The starting design is a 76-residue minibinder that lays two helices against a largely helical surface of an Arc-like DNA binding domain-containing protein from Sulfurimonas sp. All structures and outcomes described here are model predictions, and none comes from an experiment.

Target sequence: MNRKKIIATVKSQEEEKVPFSLKLPASLKEDIQSLAEKESVSMNSLIVVTLQSLINDDCGNELNKTKSFLVDYRDYLYHQLTGFYPTDPDEAIMKDTMKSKINALNSLLEDDK

Starting binder sequence: GSSSKTERIKRIRAEFKAGDDQLMPVALILLKEVKKNHDKSKFKKRKRIIKKLILQILSDEQKPKFDEAVEEIEKQ

Co-folded model of the target and the binder:
Amino acid sequence: MNRKKIIATVKSQEEEKVPFSLKLPASLKEDIQSLAEKESVSMNSLIVVTLQSLINDDCGNELNKTKSFLVDYRDYLYHQLTGFYPTDPDEAIMKDTMKSKINALNSLLEDDK
Amino acid sequence: GSSSKTERIKRIRAEFKAGDDQLMPVALILLKEVKKNHDKSKFKKRKRIIKKLILQILSDEQKPKFDEAVEEIEKQ
């Protein structure tokens, strides 16, 4: 987590605030108070922006979760193809469908130039 | 009676539905990410692959909604 970016965001914060109660370990409270004083920001603003940054990293982590899903779905399909022996046309279509999905998922996961 | 192959086929069909239901929002996130990089040729390539994958699973009602969402991202 980038401390300089957090401090810059705190100084630009304009959103309306609502009351909230939080209990902190004493050493953590002291550390946050010291950082807030050093950077000339309120402790409350520092906590709010840090939590907002964590939520916003979830948007970046959303892309990572998205890629993880594609990998997991492709790997599941690969695993199902192992030992899959069609005995009727519906099962043959299912096998071909799994192969087609794997090819598309691989293409989505490739890092093109 | 019960058959391990019949249960395997049932599980695979359920996993297709679950996986395919997630592919549309996932595809849009991937397109938004490529769009941020300002690489038009990569965006066109990804759009082609995504449409091929997604059109296999979308209903006739869903296809125009997906196309509209893609065009909205492309305009950004």

The binder's first helix runs from the target's Phe84, Glu91 and Met94, past Phe69, Tyr73 and Tyr76, to Glu62 and Leu63. Its second helix rests against target Ala104, Ser107 and Leu108. Throughout, residues numbered below 60 are the binder's, and those above are the target's. Each mutant is built from and compared with the reference, the best design so far.

The first mutant changes Gly19 to Leu and Val26 to Ala, both in the first helix. Gly19 only grazes target Phe69 and Tyr73, while Val26 lies against Thr66, Phe69 and Leu70. The mutant ranks better and becomes the reference. Leu19 contacts Phe69, Tyr73 and Tyr76, and Ala26 retains only Phe69. Leucine probably helps by covering these aromatic rings and favoring a helix more than glycine does, though Ala26 may contribute.

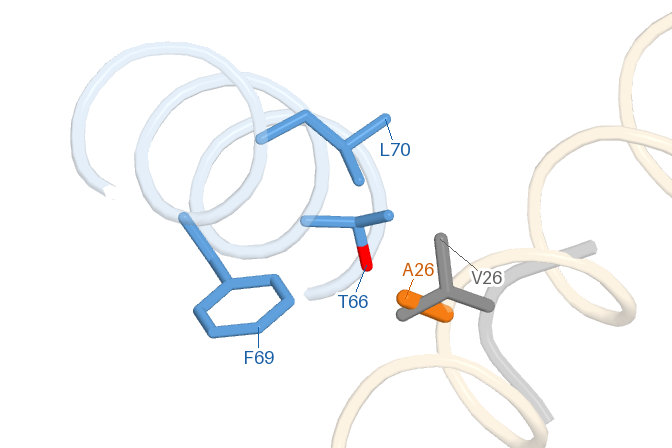
Val26 to Ala beside target Thr66, Phe69 and Leu70, with the old side chain gray, the new one orange and target residues blue. Each close-up shows one of several predicted models, with close polar atoms joined by dashes; the description keeps to bonds found in a majority of the models.

Next, Glu15 changes to Asn and Leu19 to Trp. Glu15 leans on target Tyr76 and hydrogen bonds to it, and Leu19 covers the aromatic patch. This pair scores level with the reference, which stays. Asn15 keeps the hydrogen bond, and Trp19 adds Asp72 to leucine's partners. The patch seems to have room for a large ring, without clear benefit.

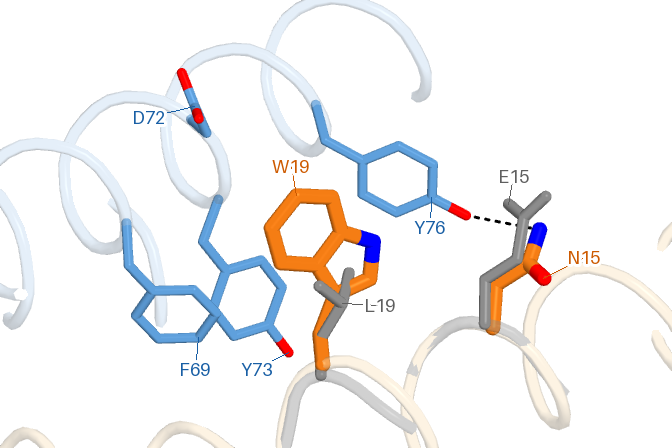
Leu19 to Trp and Glu15 to Asn, with target Phe69, Asp72, Tyr73 and Tyr76.

Ile12, which touches target Gln80 and Met94, changes to Val, while Ile50, against Leu108 in the second helix, changes to Met. The result ranks far worse. Val12 no longer reaches Gln80, and Met50 still meets Leu108. A shorter side chain at 12 or a more flexible one at 50 may loosen the fit, but these modest differences do not explain so large a drop.

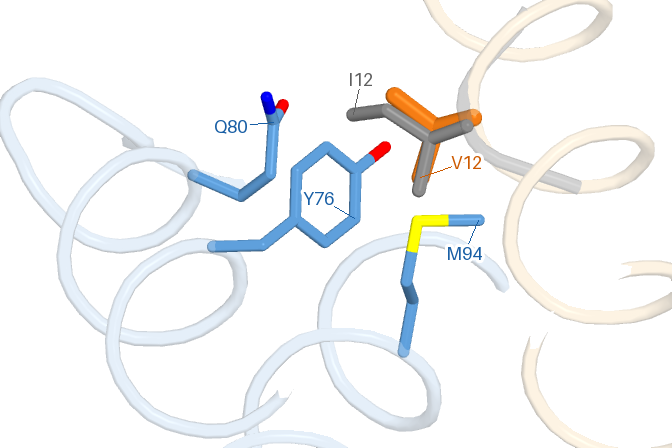
Ile12 to Val, with target Tyr76, Gln80 and Met94.

The following mutant changes Phe16 to Tyr and Ile49 to Met. Phe16 sits among target Tyr76, Leu77 and Met98, and Ile49 rests on Ser107 and Leu108. It scores below the reference. Tyr16 loses Tyr76, Met49 keeps both partners, and the salt bridge from binder Lys45 to Asp111 disappears. The added hydroxyl may fit poorly between the target's side chains.

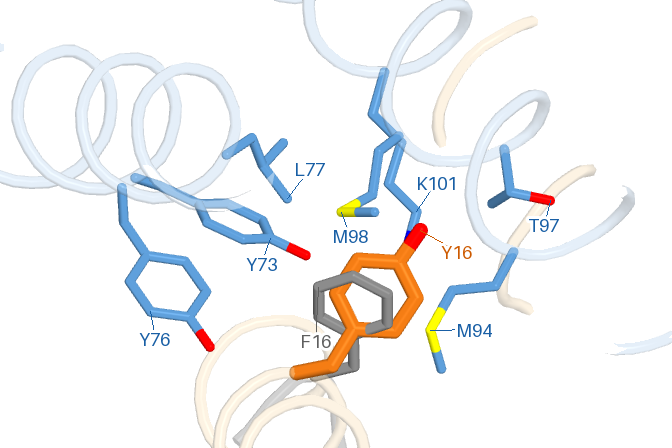
Phe16 to Tyr, with target Tyr73, Tyr76, Leu77, Met98 and Lys101.

Ile12 to Phe is paired with Glu15 to Val, replacing the residue beside target Gln80 and Met94 and the one bonded to Tyr76. Together they rank worse. Phe12 additionally reaches Phe84, but binder Ile9 loses that contact, so the ring may simply displace a neighbor. Val15 touches Tyr76 without a hydrogen bond and is less suited to a helix.

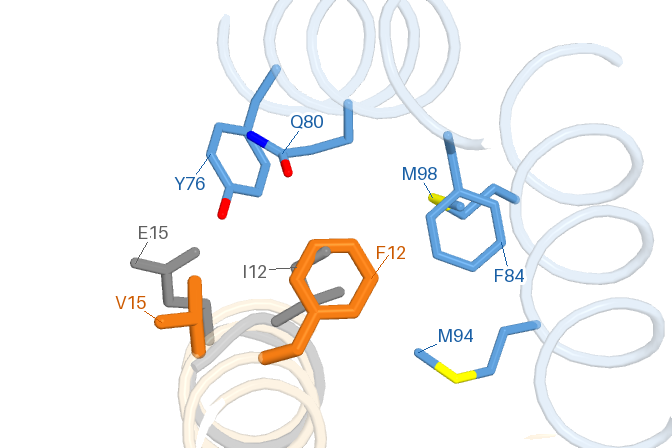
Ile12 to Phe and Glu15 to Val, with target Tyr76, Gln80, Phe84 and Met94.

Leu19, on the aromatic patch, changes to Tyr, and Asp20 changes to Ile. Asp20 hydrogen bonds to target Tyr73 and forms a salt bridge with Lys101. The mutant falls far below the reference, and the model cannot place it reliably. Since the larger tryptophan is accommodated at 19, losing the carboxylate at 20 is the likelier cause.

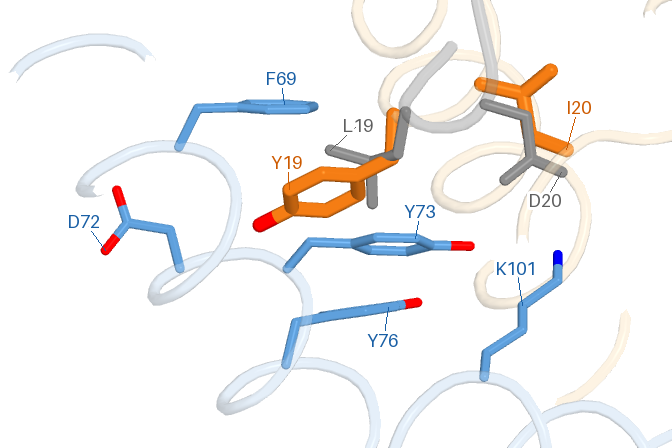
Leu19 to Tyr and Asp20 to Ile, with target Phe69, Tyr73, Tyr76 and Lys101.

Another mutant changes Asp20 to Phe and Gln56 to Ile, replacing the partner of target Tyr73 and Lys101 and a second-helix hydrogen bond to Ser100. It ranks far worse, with no dependable position on the target. Neither new side chain can make those polar bonds, and the loss of Asp20 is the feature shared with the previous mutant.

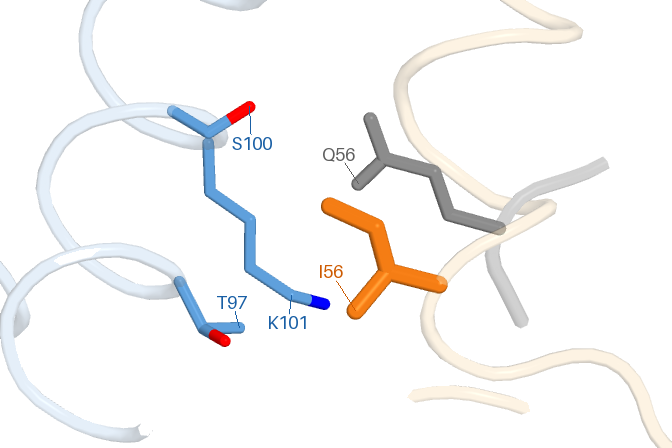
Gln56 to Ile, with target Thr97, Ser100 and Lys101.

Arg8 to Asp is combined with Ile49 to Pro. Arg8 donates a hydrogen bond to the backbone of target Gln80, and Ile49 contacts Ser107 and Leu108. The score is below that of the reference. Asp8 finds no lasting partner, and Pro49 only brushes Ser107. Aspartate cannot replace arginine as a donor, and proline probably distorts the second helix.

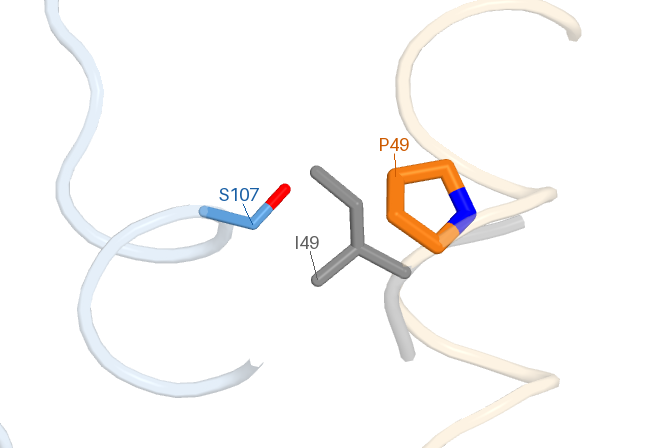
Ile49 to Pro near target Ser107, with the old binder laid onto the new pose.

Ile29, against target Glu62, Leu63 and Thr66, changes to Leu, and Arg46, salt bridged to Asp111, changes to Glu. The ranking is essentially unchanged, and the reference is kept. Leu29 retains Glu62 and Thr66, while Glu46 lies against Leu108. Both Arg46 and Lys45 lose their bridges to Asp111, suggesting that these charge pairs contribute little.

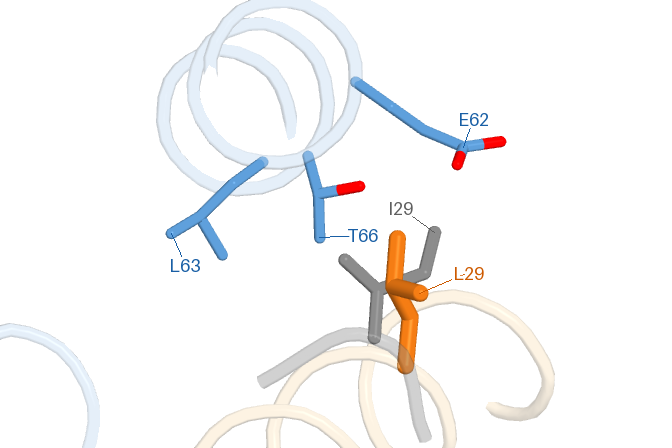
Ile29 to Leu, with target Glu62, Leu63 and Thr66.

The next changes are Gln22 to Asn and Lys45 to Ser. Gln22 touches target Phe69, and Lys45 pairs with Asp111. This mutant ranks worse. Asn22 still meets Phe69, Ser45 has no persistent contact, and binder Gln56 loses Ser100. Because the Asp111 bridge appeared dispensable, the weaker helix preference of asparagine and serine may be the better explanation.

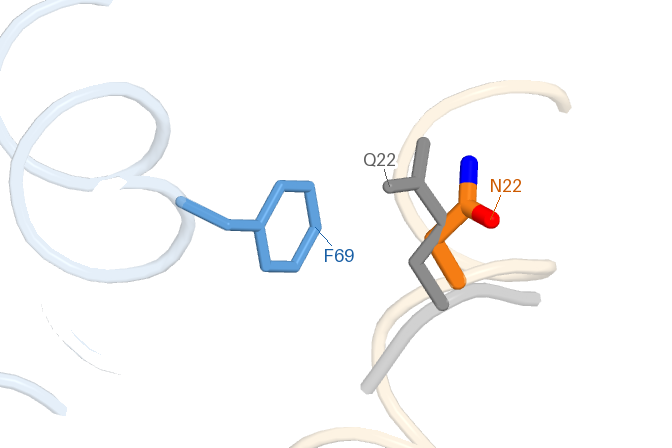
Gln22 to Asn, with target Phe69.

Phe16 to Tyr returns, now with Lys42 to Arg. Phe16 contacts target Tyr76, Leu77 and Met98, and Lys42 touches Asp111. The combination scores below the reference. Tyr16 keeps all of phenylalanine's partners, and Arg42 bonds to the Asp111 backbone, so the contacts do not explain the decline. Its recurrence with a different companion change points toward tyrosine.

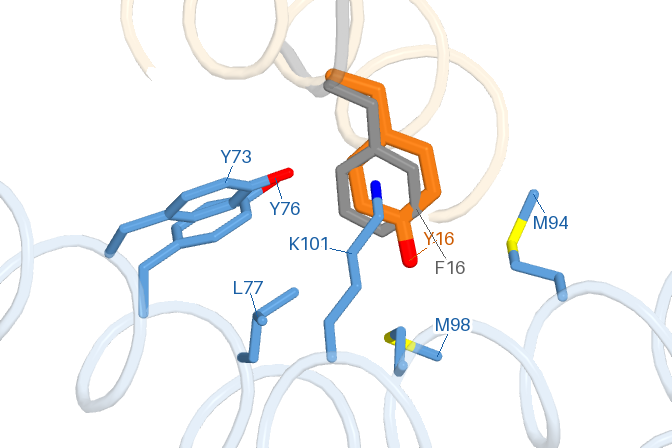
Phe16 to Tyr, with target Tyr73, Tyr76, Leu77, Met98 and Lys101.

Phe16 then changes to Gln, together with Leu53 to Gln. The ring at 16 lies among target Tyr76, Leu77 and Met98, and Leu53 contacts Lys101 and Ala104. The mutant ranks better, and both changes enter the reference. Gln16 keeps Tyr76 and Met98 and hydrogen bonds to Lys101. Gln53 lies against Ala104 and Ser107, and binder Arg46 now bonds to the backbone of Ser107 and Leu108. A slimmer residue at 16 may let the helices settle, although either glutamine could be responsible.

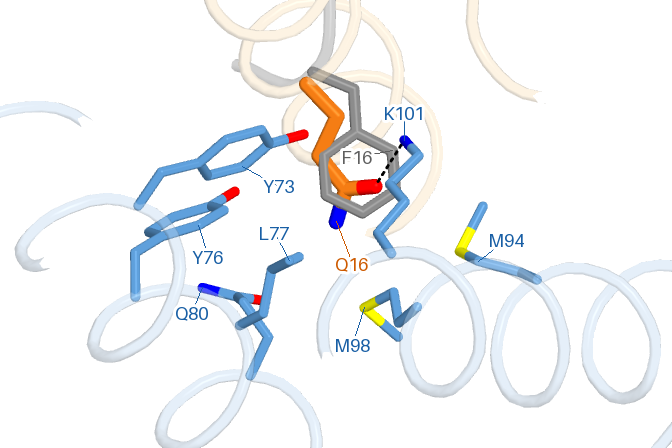
Phe16 to Gln, with target Tyr73, Tyr76, Leu77, Met98 and Lys101.

On this background, Asp20 changes to Gly and Gln22 to Lys. Asp20 still bonds to target Tyr73 and Lys101, and Gln22 touches Phe69. The score drops far below the reference. Lys22 retains Phe69, but Gly20 scarcely reaches Tyr73, and binder Gln16 and Leu23 lose nonpolar contacts. Asp20 appears to hold this stretch of helix in position.

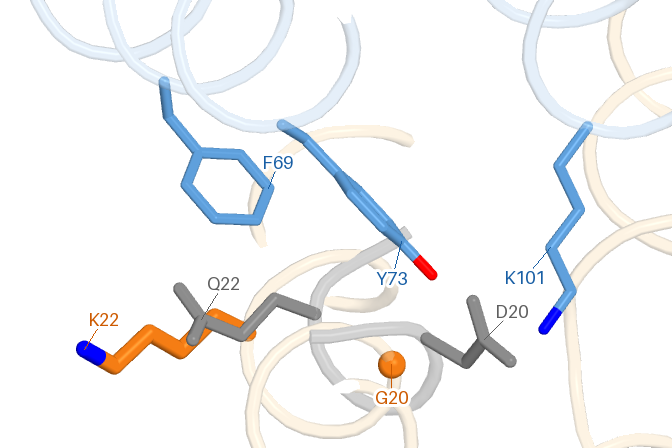
Asp20 to Gly and Gln22 to Lys, with target Phe69, Tyr73 and Lys101.

Leu19 to Ile accompanies Ile57 to Val. Leu19 spans target Phe69, Tyr73 and Tyr76, and Ile57 rests against Lys101. The pair ranks worse. Val57 keeps its partner, whereas Ile19 loses Tyr76. Branching close to the backbone may prevent isoleucine from reaching across the patch, though the smaller valine could also matter.

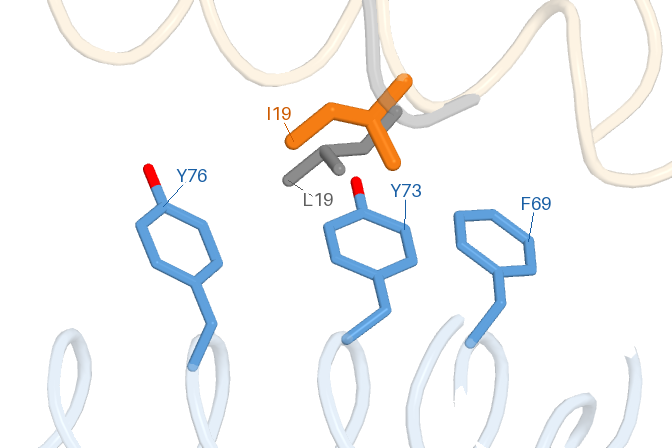
Leu19 to Ile, with target Phe69, Tyr73 and Tyr76.

Lys5 changes to Arg and Gln56 to Asn. Lys5 hydrogen bonds to target Thr87 and pairs with Asp88 and Glu91, while Gln56 bonds to Ser100. The mutant scores on a par with the reference and is not retained. Arg5 keeps the Glu91 bridge and bonds to the Tyr85 backbone. Asn56 has no regular partner, so the Ser100 bond seems expendable.

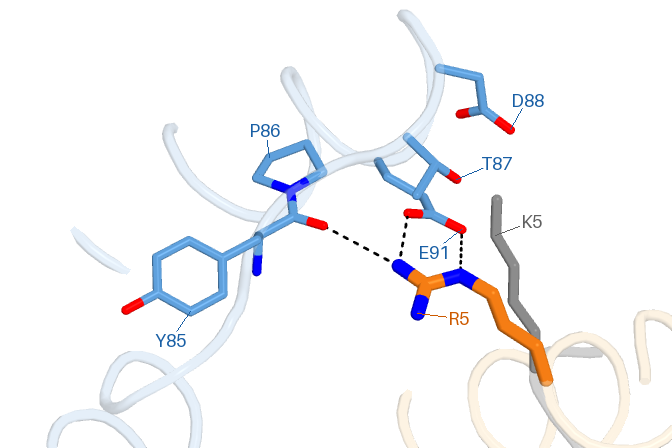
Lys5 to Arg, with target Tyr85, Thr87, Asp88 and Glu91.

Arg8, now lying against target Phe84, changes to Gln, and Asp20, the partner of Tyr73 and Lys101, changes to Ala. This ranks far worse, and the model finds no trustworthy arrangement. Alanine is small and favors helices, which suggests that the missing carboxylate, more than crowding or flexibility, underlies the declines at position 20. Gln8 may add to the loss.

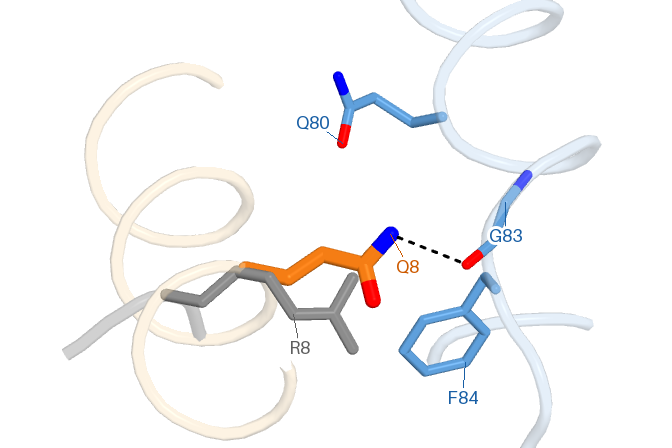
Arg8 to Gln, with target Gln80, Gly83 and Phe84.

Gln16 to Met is tested with Glu33 to Ile. Gln16 touches target Tyr76 and Met98 and bonds to Lys101, and Glu33 touches Leu63. The ranking hardly moves, leaving the reference in place. Met16 contacts Leu77, Met98 and Lys101, with a backbone hydrogen bond to Tyr73, and Ile33 keeps Leu63. A slender, neutral side chain may matter more at 16 than glutamine's bond to Lys101.

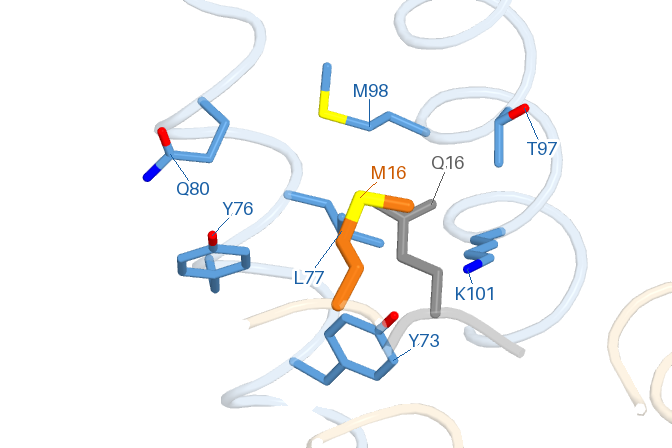
Gln16 to Met, with target Tyr73, Tyr76, Leu77, Met98 and Lys101.

Lys5, bonded to target Thr87, Asp88 and Glu91, changes to Gly, and Leu19, on the aromatic patch, changes to Lys. The mutant ranks alongside the reference without replacing it. Gly5 makes only slight contact with Glu91, implying that the bridges at this end are not essential. Lys19 preserves Phe69, Tyr73 and Tyr76, probably because its long hydrocarbon stem substitutes for leucine.

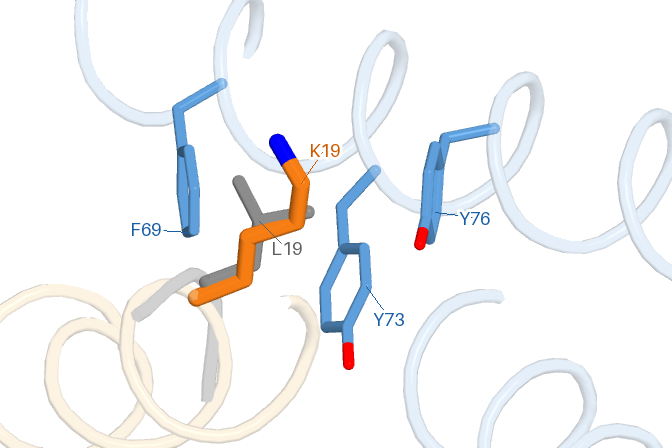
Leu19 to Lys, with target Phe69, Tyr73 and Tyr76.

Gln16 to Arg is combined with Arg46 to Gly. Gln16 contacts target Tyr76, Met98 and Lys101, and Arg46 bonds to the backbone of Ser107 and Leu108. The result scores far below the reference. Arg16 touches Leu77 and Met98 but loses the Lys101 bond, Gly46 has no stable contact, and binder Ile50 loses Leu108. Repulsion between Arg16 and Lys101 is plausible, as is weakening of the second helix by glycine.

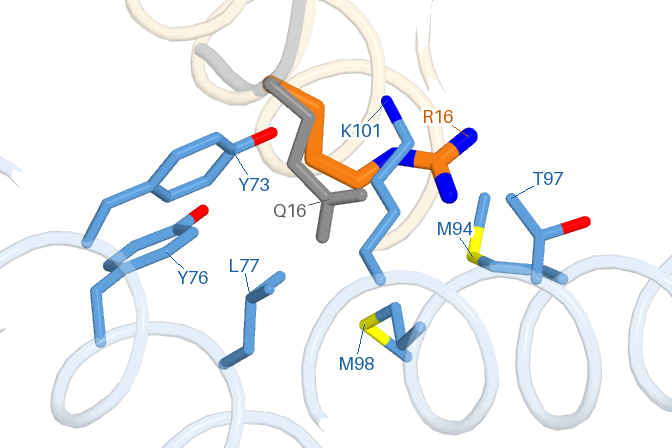
Gln16 to Arg, with target Tyr76, Leu77, Met98 and Lys101.

The best design overall carries Phe16 to Gln, Gly19 to Leu, Val26 to Ala and Leu53 to Gln. It ranks far better than the starting design, and its interface is predicted with confidence.

Final binder sequence: GSSSKTERIKRIRAEQKALDDQLMPAALILLKEVKKNHDKSKFKKRKRIIKKQILQILSDEQKPKFDEAVEEIEKQ

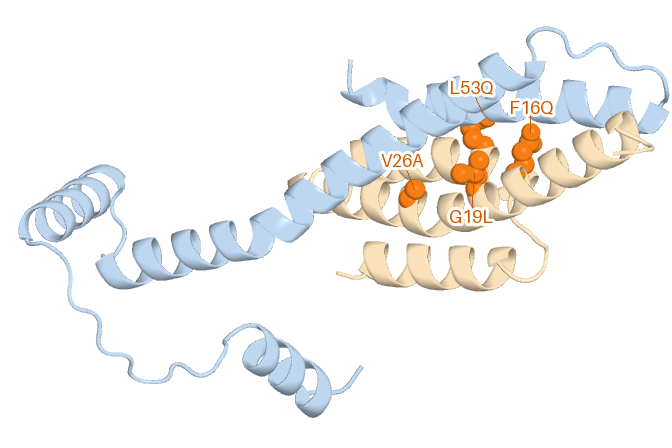
The final complex, with the target pale blue, the binder pale orange and side chains that differ from the start as orange spheres.

The predictions favor, above all, an aspartate at binder position 20 linking target Tyr73 and Lys101, since every mutant lacking it ranks far worse. Position 19 suits a side chain that spans Phe69, Tyr73 and Tyr76, as leucine, tryptophan and lysine do. Position 16 suits a slender, neutral residue such as glutamine or methionine beside Met98 and Lys101. Isoleucines at 12 and 50, against Met94 and Leu108, are best retained, and Ala26 and Gln53 accompany the gains. The outlying bonds from positions 5 and 56 appear negotiable. Because all changes were made in pairs, the remaining cautions are inferences: the predictions disfavor tyrosine or arginine at 16, isoleucine at 19, and proline or glycine where the second helix meets the target.